# Tuning an antibody against a DUF1971 protein

An arginine sits in a loop of the DUF1971 domain-containing protein from Nisaea, flanked by a proline and a phenylalanine. The starting antibody Fv meets this arginine with its heavy chain and both neighbors with its light chain. All structures and outcomes here come from computation, so they are plausible but have not been measured.

Target sequence: MSTGTGARPALPPGAQHYSSSPRFTEVTVPAKLTGLHRTKPGVWGRLVVEEGALTFIEPGPAEYTDRLAAGEVEVIAPERPHRVAVDGPVVFLVEFYRE

Starting antibody: VH: QVQLPESGPRLVKPSETLSLTCSVSGESITAIAYGWTWIRQHPGKGLEWIGNINSRGITKYSPSLKTRLTISIDTSKNQFYLRLNSATAADTAVYYCARTLDDNPYRPNSAGSMDVWGQGTTVTVSS VL: DIVMTQSPLSLPVTPGEPASISCRSSQSLESDGEFDYLDWYLQKPGQSPQLLIYLADDRFSGVPDRFSGSGSGTYFTLKISRVEAEDVGVYYCMQSLQGYATFGQGTKVEIK

Predicted starting complex, target first:
Amino acid sequence: MSTGTGARPALPPGAQHYSSSPRFTEVTVPAKLTGLHRTKPGVWGRLVVEEGALTFIEPGPAEYTDRLAAGEVEVIAPERPHRVAVDGPVVFLVEFYRE
Amino acid sequence: QVQLPESGPRLVKPSETLSLTCSVSGESITAIAYGWTWIRQHPGKGLEWIGNINSRGITKYSPSLKTRLTISIDTSKNQFYLRLNSATAADTAVYYCARTLDDNPYRPNSAGSMDVWGQGTTVTVSS
Amino acid sequence: DIVMTQSPLSLPVTPGEPASISCRSSQSLESDGEFDYLDWYLQKPGQSPQLLIYLADDRFSGVPDRFSGSGSGTYFTLKISRVEAEDVGVYYCMQSLQGYATFGQGTKVEIK
């Protein structure tokens, strides 16, 4: 379930998958991802939840949050500040794309 | 409380096959987030990574051992195995099994971090 | 192969003082723009190795906060802010970027 307004970013049609993160769990999720961070210029992310659930957060005046369950994904646009909140069992990874 | 006891013969004769079993308890060997690794440590020496098998049965082997090495998995027994053919005295070591955190389908070549280790079993290769 | 070189190989320490171990890789361990694939392990006397730090700077669950990792690319550091007697043992760095892992030679930390 998500909150916030406006259309969410989508991967550009020409974006190509070039790398992925490790699979993470509620035990192994790095502090980098639970803290506020951003991808480098030109780098798109695709947050993929395979088991359990987590919350994706883009802070701001109209904070965007999205609770992702198994099989759900979130697109991360380049350079946008974001973090994840992990409060229970989860298996997830991030796919990285560039044009 | 995942545990990874190693078992197998402690003495192996030269030219024979070194065979070890890692029995996984406390979780399923097919758990999606994990892979399964063998490491060894020669007497008085550092750690040497041997090879890995991921949750889908894909193996990765140390280049130095690749021609003699087989790692396999039996999901019905919740075990994975090491076979090292043509053993020599140079294969004398403590052998560890370990759980690997990085079982990512889009990074099949990653070795991954090892968060749970077995107690180790000493194998001596001598006549 | 990626060669991992640790320094120093022997590190005598006094309890309560800081300690630092370096690890250099022959190739960059960064591949996705986000992570460096470098782990630190401790093997205490008579024990199996244990994971301390993964992805260069992330402390594994249950590891005391006196341990910290830093670095990127080809040069990495493990620091112990205040050494305790229980910290003795051999510390290994390990790369996990390629399709097989390689360990550094180990750094033996002992009370002087």
């Amino acid at each position: 379930m998500s909150t916030g307004t406006g259309a969410r970013p989508a991967l550009p049609p020409g974006a190509q998958h070039y790398s992925s993160s490790p699979r993470f769990t509620e035990v192994t999720v790095p502090a980098k991802l639970t803290g506020l961070h951003r991808t480098k210029p030109g780098v798109w992310g695709r947050l993929v939840v395979e088991e359990g659930a987590l919350t994706f957060i883009e802070p701001g005046p109209a904070e965007y949050t999205d609770r992702l369950a198994a099989g759900e994904v979130e697109v991360i646009a380049p350079e946008r500040p974001h973090r994840v909140a992990v409060d229970g069992p989860v298996v997830f990874l991030v796919e990285f794309y560039r044009e | 409380q995942v545990q990874l006891p190693e078992s197998g013969p402690r003495l192996v004769k030269p030219s024979e096959t070194l065979s070890l079993t890692c029995s996984v308890s406390g979780e399923s060997i097919t758990a999606i987030a994990y892979g399964w690794t063998w490491i060894r440590q020669h007497p008085g020496k550092g750690l040497e990574w041997i090879g890995n098998i991921n949750s889908r049965g894909i193996t990765k082997y140390s280049p130095s051992l690749k021609t003699r090495l087989t790692i396999s998995i039996d999901t019905s027994k919740n075990q994975f195995y090491l076979r090292l053919n043509s053993a020599t005295a140079a294969d004398t070591a403590v052998y560890y099994c370990a759980r690997t955190l990085d079982d990512n389908p889009y990074r099949p070549n990653s070795a991954g971090s090892m968060d749970v280790w077995g107690q180790g079993t000493t194998v001596t290769v001598s006549s | 192969d990626i060669v991992m070189t640790q320094s120093p190989l022997s590190l005598p320490v006094t309890p309560g003082e800081p300690a630092s171990i370096s690890c250099r890789s022959s190739q960059s361990l960064e591949s996705d723009g986000e992570f460096d694939y470098l782990d630190w392990y401790l093997q205490k006397p008579g024990q199996s190795p244990q994971l301390l730090i993964y992805l260069a700077d992330d402390r594994f669950s249950g590891v005391p906060d006196r341990f910290s990792g830093s670095g990127s690319g080809t040069y990495f550091t493990l620091k112990i802010s205040r050494v305790e007697a229980e910290d003795v043992g051999v510390y290994y760095c390990m790369q996990s970027l390629q399709g097989y892992a390689t360990f550094g030679q180990g750094t033996k930390v002992e009370i002087k």

Residues are numbered sequentially along each chain. Each variant is made from the parent, the best design so far, and its swaps carry forward only if it improves on that parent.

## 1. Light-chain D58E

Light-chain Asp58, in CDR-L2, rests against target Pro30 and hydrogen-bonds to the backbone of target Ala31. Does D58E reduce binding?

No, it is predicted to increase it, and this variant becomes the parent. Glu58 keeps those contacts, packs against target Ala31 and also bonds to the backbone of target Lys32. The extra methylene probably gives the carboxylate better reach to the start of the helix.

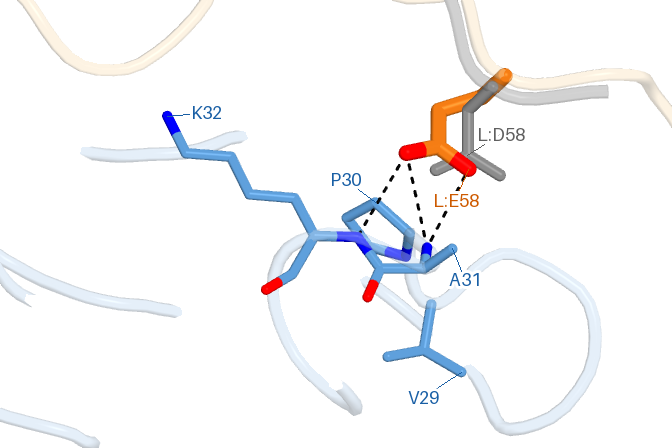
Light-chain D58E near target Pro30, Ala31 and Lys32, with the old side chain gray, the new one orange and target residues blue. Dashes in these pictures mark polar contacts in a single prediction; some don't hold up in repeat predictions, and the text doesn't count them.

## 2. Heavy-chain I58S + N104S, light-chain F60A

Heavy-chain Asn104 hydrogen-bonds to the backbone of target Ser21, while heavy-chain Ile58 and light-chain Phe60 make no lasting contact. Does I58S + N104S + F60A make a better binder?

No, it is predicted to be no different. Ser104 only grazes the target, and bonds to target Arg23 rearrange elsewhere. The Asn104 bond may be dispensable, or gains may offset losses.

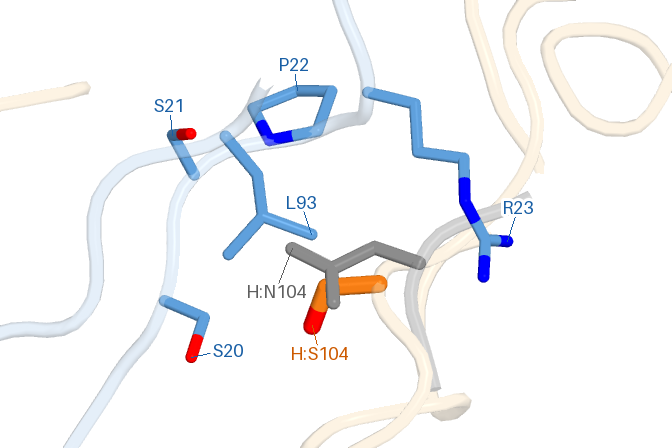
Heavy-chain N104S near target Ser20, Ser21, Arg23 and Leu93.

## 3. Heavy-chain I32G

Heavy-chain Ile32, in CDR-H1, lies against target Arg23, Glu50, Glu51 and Val91, and its backbone bonds to that arginine. Would I32G make the binder better?

Probably not; it looks worse. Gly32 holds none of these contacts. Glycine removes the packing surface and may also loosen the loop.

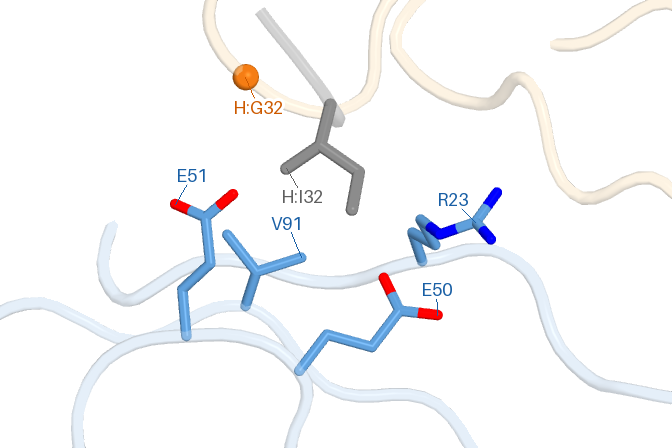
Heavy-chain I32G near target Arg23, Glu50, Glu51 and Val91.

## 4. Light-chain E34L

Light-chain Glu34, in CDR-L1, makes a salt bridge and a backbone hydrogen bond to target Lys32 and touches target Thr39 and Phe96. If the parent acquires E34L, which way does binding move?

Probably nowhere; the prediction stays flat. Leu34 leans on target Lys32 and Phe96, so nonpolar contact may compensate for the lost polar bonds.

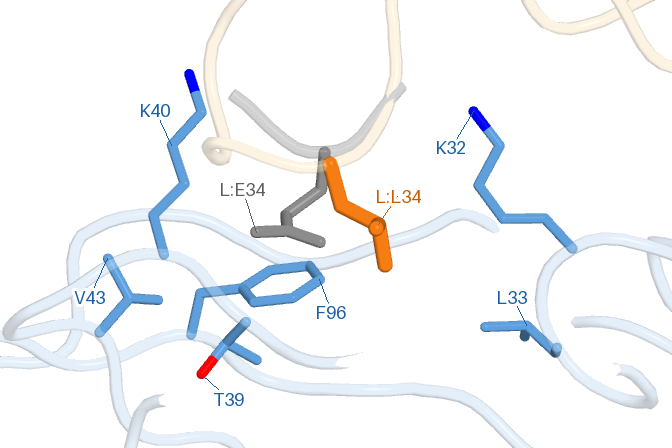
Light-chain E34L near target Lys32, Thr39 and Phe96.

## 5. Light-chain E30Q + F35G + S61A

Light-chain Phe35, in CDR-L1, nestles among target Ser21, Phe24, Leu33 and Phe96. Light-chain Glu30 and Ser61 merely brush target Lys40 and Val27, respectively. How does E30Q + F35G + S61A change affinity?

It is predicted to lower it sharply. The antibody cannot be placed reliably, so its new contacts are unknown. Removing the ring from a hydrophobic patch is the likeliest cause, though three swaps come together.

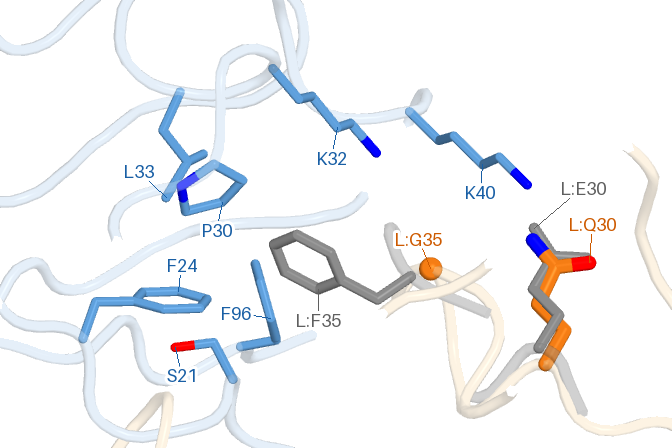
Light-chain F35G + E30Q, overlaid on the parent's pose, near target Phe24, Leu33, Lys40 and Phe96.

## 6. Heavy-chain Y106Q, light-chain F35M + Y54R

Heavy-chain Tyr106 touches target His17, light-chain Phe35 covers the hydrophobic patch, and light-chain framework Tyr54 packs against target Thr28 and bonds to its backbone. Does Y106Q + F35M + Y54R reduce binding?

Yes, predicted binding falls steeply, and no dependable pose emerges. Flexible methionine may replace a flat ring poorly, but three aromatic contacts change at once, so the blame cannot be assigned.

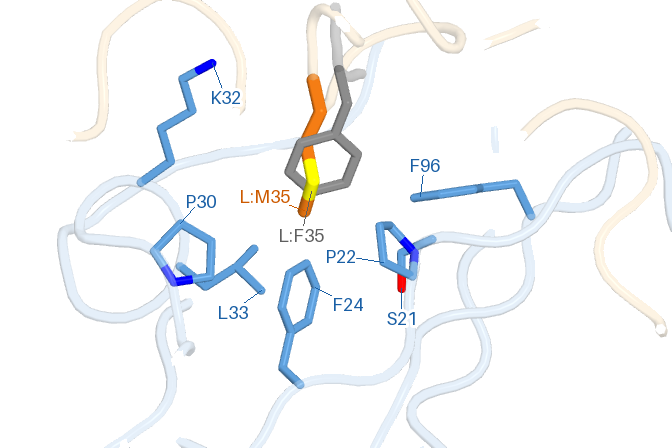
Light-chain F35M near target Ser21, Phe24, Leu33 and Phe96.

## 7. Heavy-chain N104T

Heavy-chain Asn104, in CDR-H3, bonds to the backbone of target Ser21. Does N104T make a better binder?

No, the prediction is about the same. Thr104 only skims target Ser21, Arg23 and Leu93. Together with the serine in variant 2, this suggests the asparagine's bond contributes little.

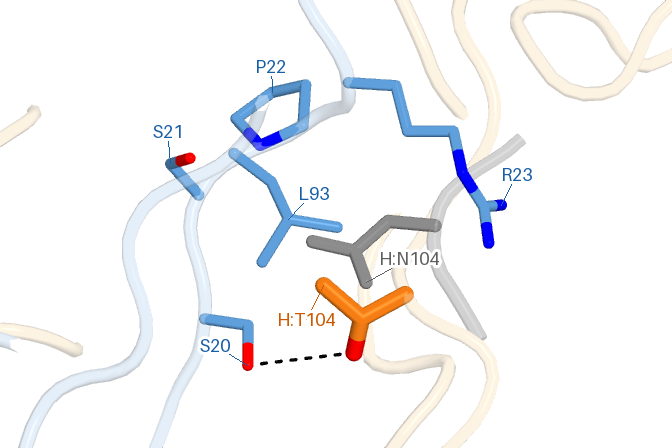
Heavy-chain N104T near target Ser21, Arg23 and Leu93.

## 8. Heavy-chain D103T, light-chain E30D + Y100P

Heavy-chain Asp103 bonds through its backbone to target Arg23. Light-chain Glu30 hardly reaches target Lys40, and light-chain Tyr100 has no stable contact. Would D103T + E30D + Y100P make the binder better?

Probably, yes, and all three swaps enter the parent. Thr103 keeps the backbone bond and adds a side-chain bond to target Arg23, while Asp30 forms a salt bridge with target Lys40. Pro100 does not engage the target. Either new bond could help, but neither is tested alone.

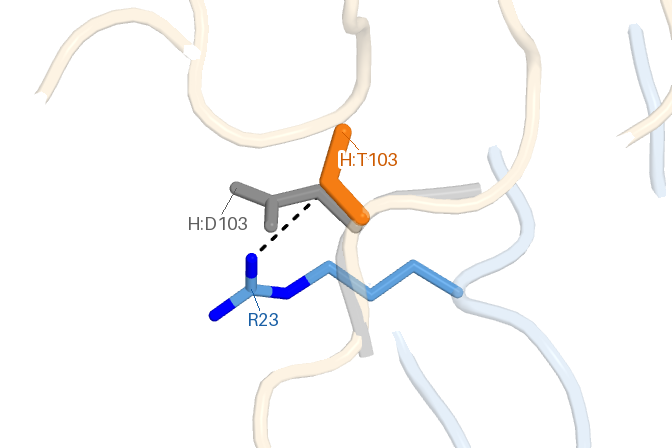
Heavy-chain D103T beside target Arg23.

## 9. Heavy-chain P105W, light-chain F35L

Heavy-chain Pro105 brushes target Arg23, and light-chain Phe35 contacts target Ser21, Phe24, Pro30, Leu33 and Phe96. If the parent acquires P105W + F35L, which way does binding move?

Downward, the model predicts. Trp105 finds no lasting partner, and Leu35 retains only target Ser21. Leucine seems too small to span the patch, although the tryptophan may also disturb CDR-H3.

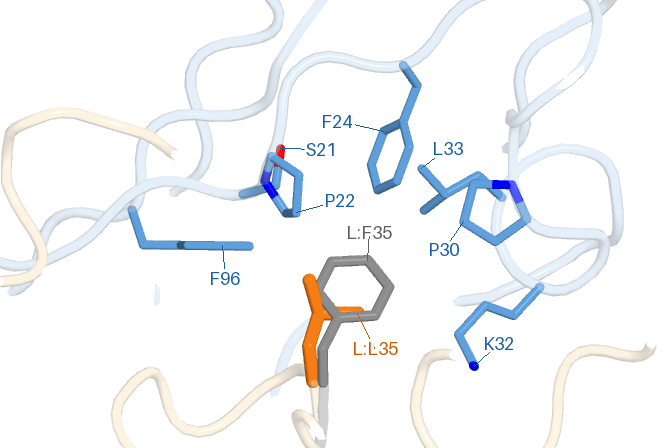
Light-chain F35L near target Ser21, Phe24, Leu33 and Phe96.

## 10. Light-chain D32L + L55V

Light-chain Asp32 bonds through its backbone to target Tyr18 and touches target Phe96. Light-chain Leu55 sits against target Phe24 and Pro30. How does D32L + L55V change affinity?

Expected affinity drops greatly. Leu32 touches target Tyr18 but loses the bond and the Phe96 contact, while Val55 only grazes target Pro22. Valine's shorter reach, a shifted CDR-L1, or both may be responsible.

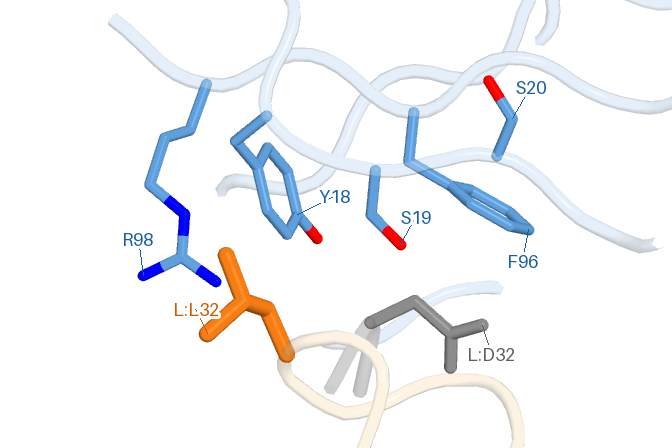
Light-chain D32L near target Tyr18, Ser19 and Phe96.

## 11. Heavy-chain T103P

Heavy-chain Thr103 bonds to target Arg23 through both backbone and side chain. Does T103P reduce binding?

No, modelled binding holds. Pro103 lacks the hydroxyl but keeps the backbone bond, presumably through its carbonyl. The hydroxyl's bond is therefore unlikely to explain the gain in variant 8 by itself.

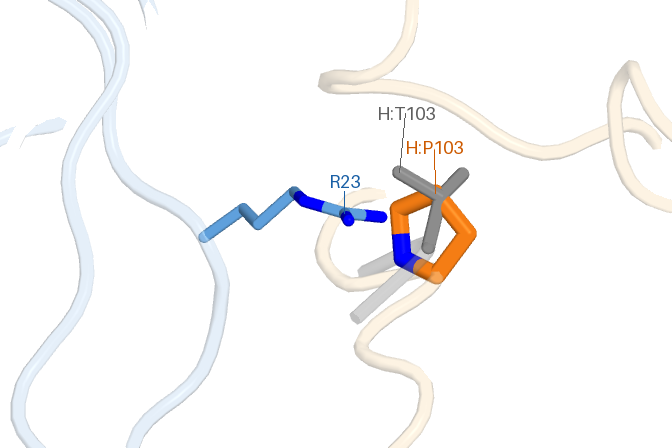
Heavy-chain T103P beside target Arg23.

## 12. Light-chain F35Y + L55N

Light-chain Phe35 and Leu55 both press against target Phe24 and Pro30, with Phe35 covering the rest of the patch too. Does F35Y + L55N make a better binder?

No, it is predicted to make a far worse one, with no trustworthy pose. Both swaps bring polar groups to a hydrophobic surface, where shedding water without gaining bonding partners is probably costly.

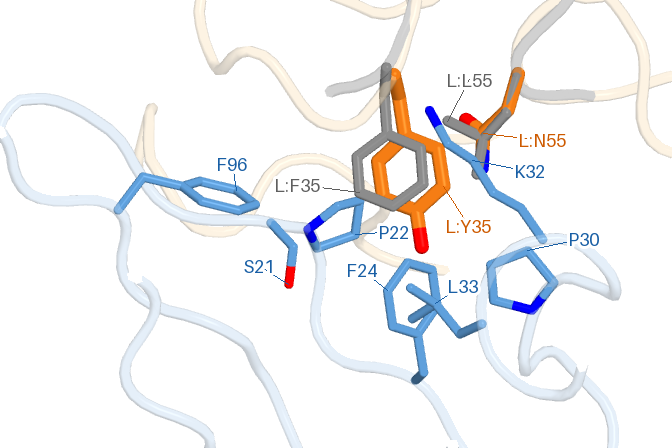
Light-chain F35Y + L55N, overlaid on the parent's pose, near target Phe24, Pro30, Leu33 and Phe96.

## 13. Heavy-chain Y34R, light-chain D32E + F35I

Heavy-chain Tyr34 skims target Thr25, light-chain Asp32 engages target Tyr18 and Phe96, and light-chain Phe35 spans the patch. Would Y34R + D32E + F35I make the binder better?

Probably not; it looks much worse. Arg34 makes only glancing contact, Glu32 touches target Tyr18 and Ser19 without the backbone bond, and Ile35 keeps only target Ser21. The resemblance to leucine in variant 9 again implicates the missing ring, though the other swaps may add to the loss.

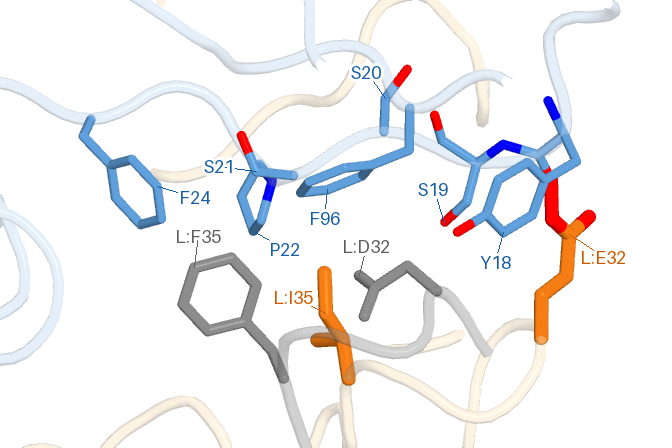
Light-chain F35I + D32E near target Tyr18, Ser21, Phe24 and Phe96.

## 14. Heavy-chain R107K

Heavy-chain Arg107, in CDR-H3, lies along target Ser20 and Ser21 and bonds to the backbone of the former. If the parent acquires R107K, which way does binding move?

It is expected to stay level. Lys107 only brushes target Ser19 and Ser20, while heavy-chain Asp102 and Pro105 settle against target Arg23. The lost contacts may be minor, or the new packing may offset them.

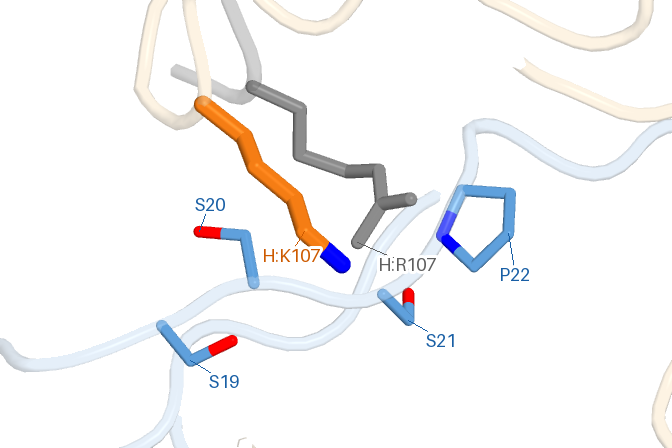
Heavy-chain R107K near target Ser19, Ser20 and Ser21.

## 15. Heavy-chain G35S + D102S

Heavy-chain Gly35, in CDR-H1, has no stable contact, and heavy-chain Asp102, in CDR-H3, rests on target Pro22. How does G35S + D102S change affinity?

It is predicted to raise it, and both swaps are kept. Ser102 pairs backbone to backbone with target Arg23 and also bonds to it through its side chain, while heavy-chain Asn104 gains a bond to target Ser20. The smaller residue at 102 may seat the loop better. Ser35 still makes no lasting contact, but could help indirectly.

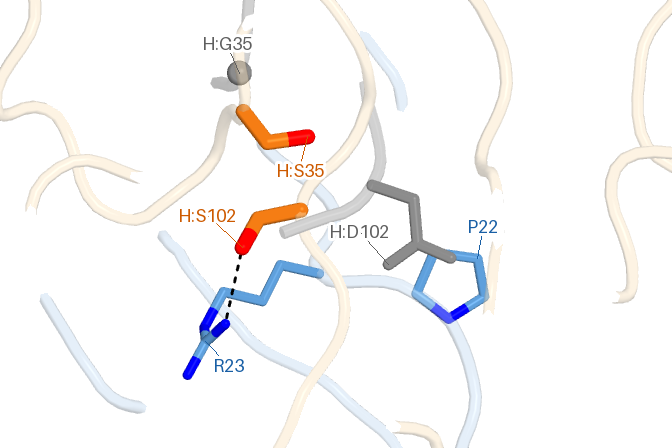
Heavy-chain D102S + G35S with target Pro22 and Arg23.

## What this target wants

Variant 15 is the best design overall and is predicted to bind far better than the start. It carries heavy-chain G35S + D102S + D103T and light-chain E30D + D58E + Y100P.

Final antibody: VH: QVQLPESGPRLVKPSETLSLTCSVSGESITAIAYSWTWIRQHPGKGLEWIGNINSRGITKYSPSLKTRLTISIDTSKNQFYLRLNSATAADTAVYYCARTLSTNPYRPNSAGSMDVWGQGTTVTVSS VL: DIVMTQSPLSLPVTPGEPASISCRSSQSLDSDGEFDYLDWYLQKPGQSPQLLIYLADERFSGVPDRFSGSGSGTYFTLKISRVEAEDVGVYYCMQSLQGPATFGQGTKVEIK

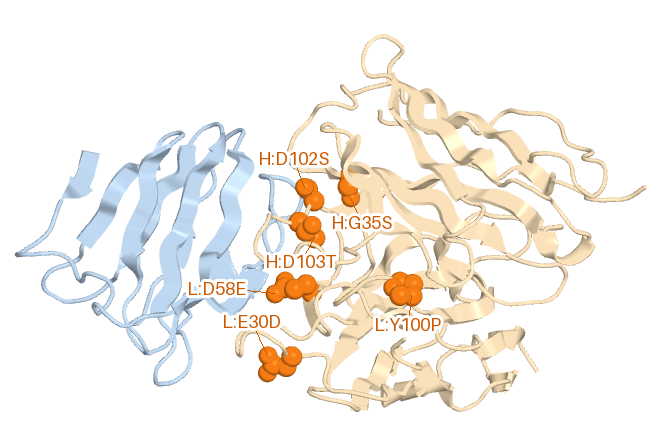
The final complex, with the target pale blue, the antibody pale orange and side chains that differ from the start as orange spheres.

The predictions favor light-chain Phe35 and Leu55 over the hydrophobic patch of target Phe24, Pro30, Leu33 and Phe96, with light-chain Asp32 beside target Tyr18. Every variant replacing one of these three fares worse, although none is changed alone. Heavy-chain 32 appears to need a substantial packing side chain such as isoleucine.

Among polar contacts, they favor glutamate at light-chain 58 to reach the backbone of target Ala31 and Lys32. They also favor compact, neutral residues at heavy-chain 102 and 103 whose backbones bond to target Arg23, though that evidence comes from combined swaps. Heavy-chain 104 and 107 and light-chain 34 tolerate the replacements tried, without gain.

The predictions argue against glycine at heavy-chain 32, non-aromatic or polar residues at light-chain 35, shorter or polar ones at light-chain 55, and larger ones at light-chain 32.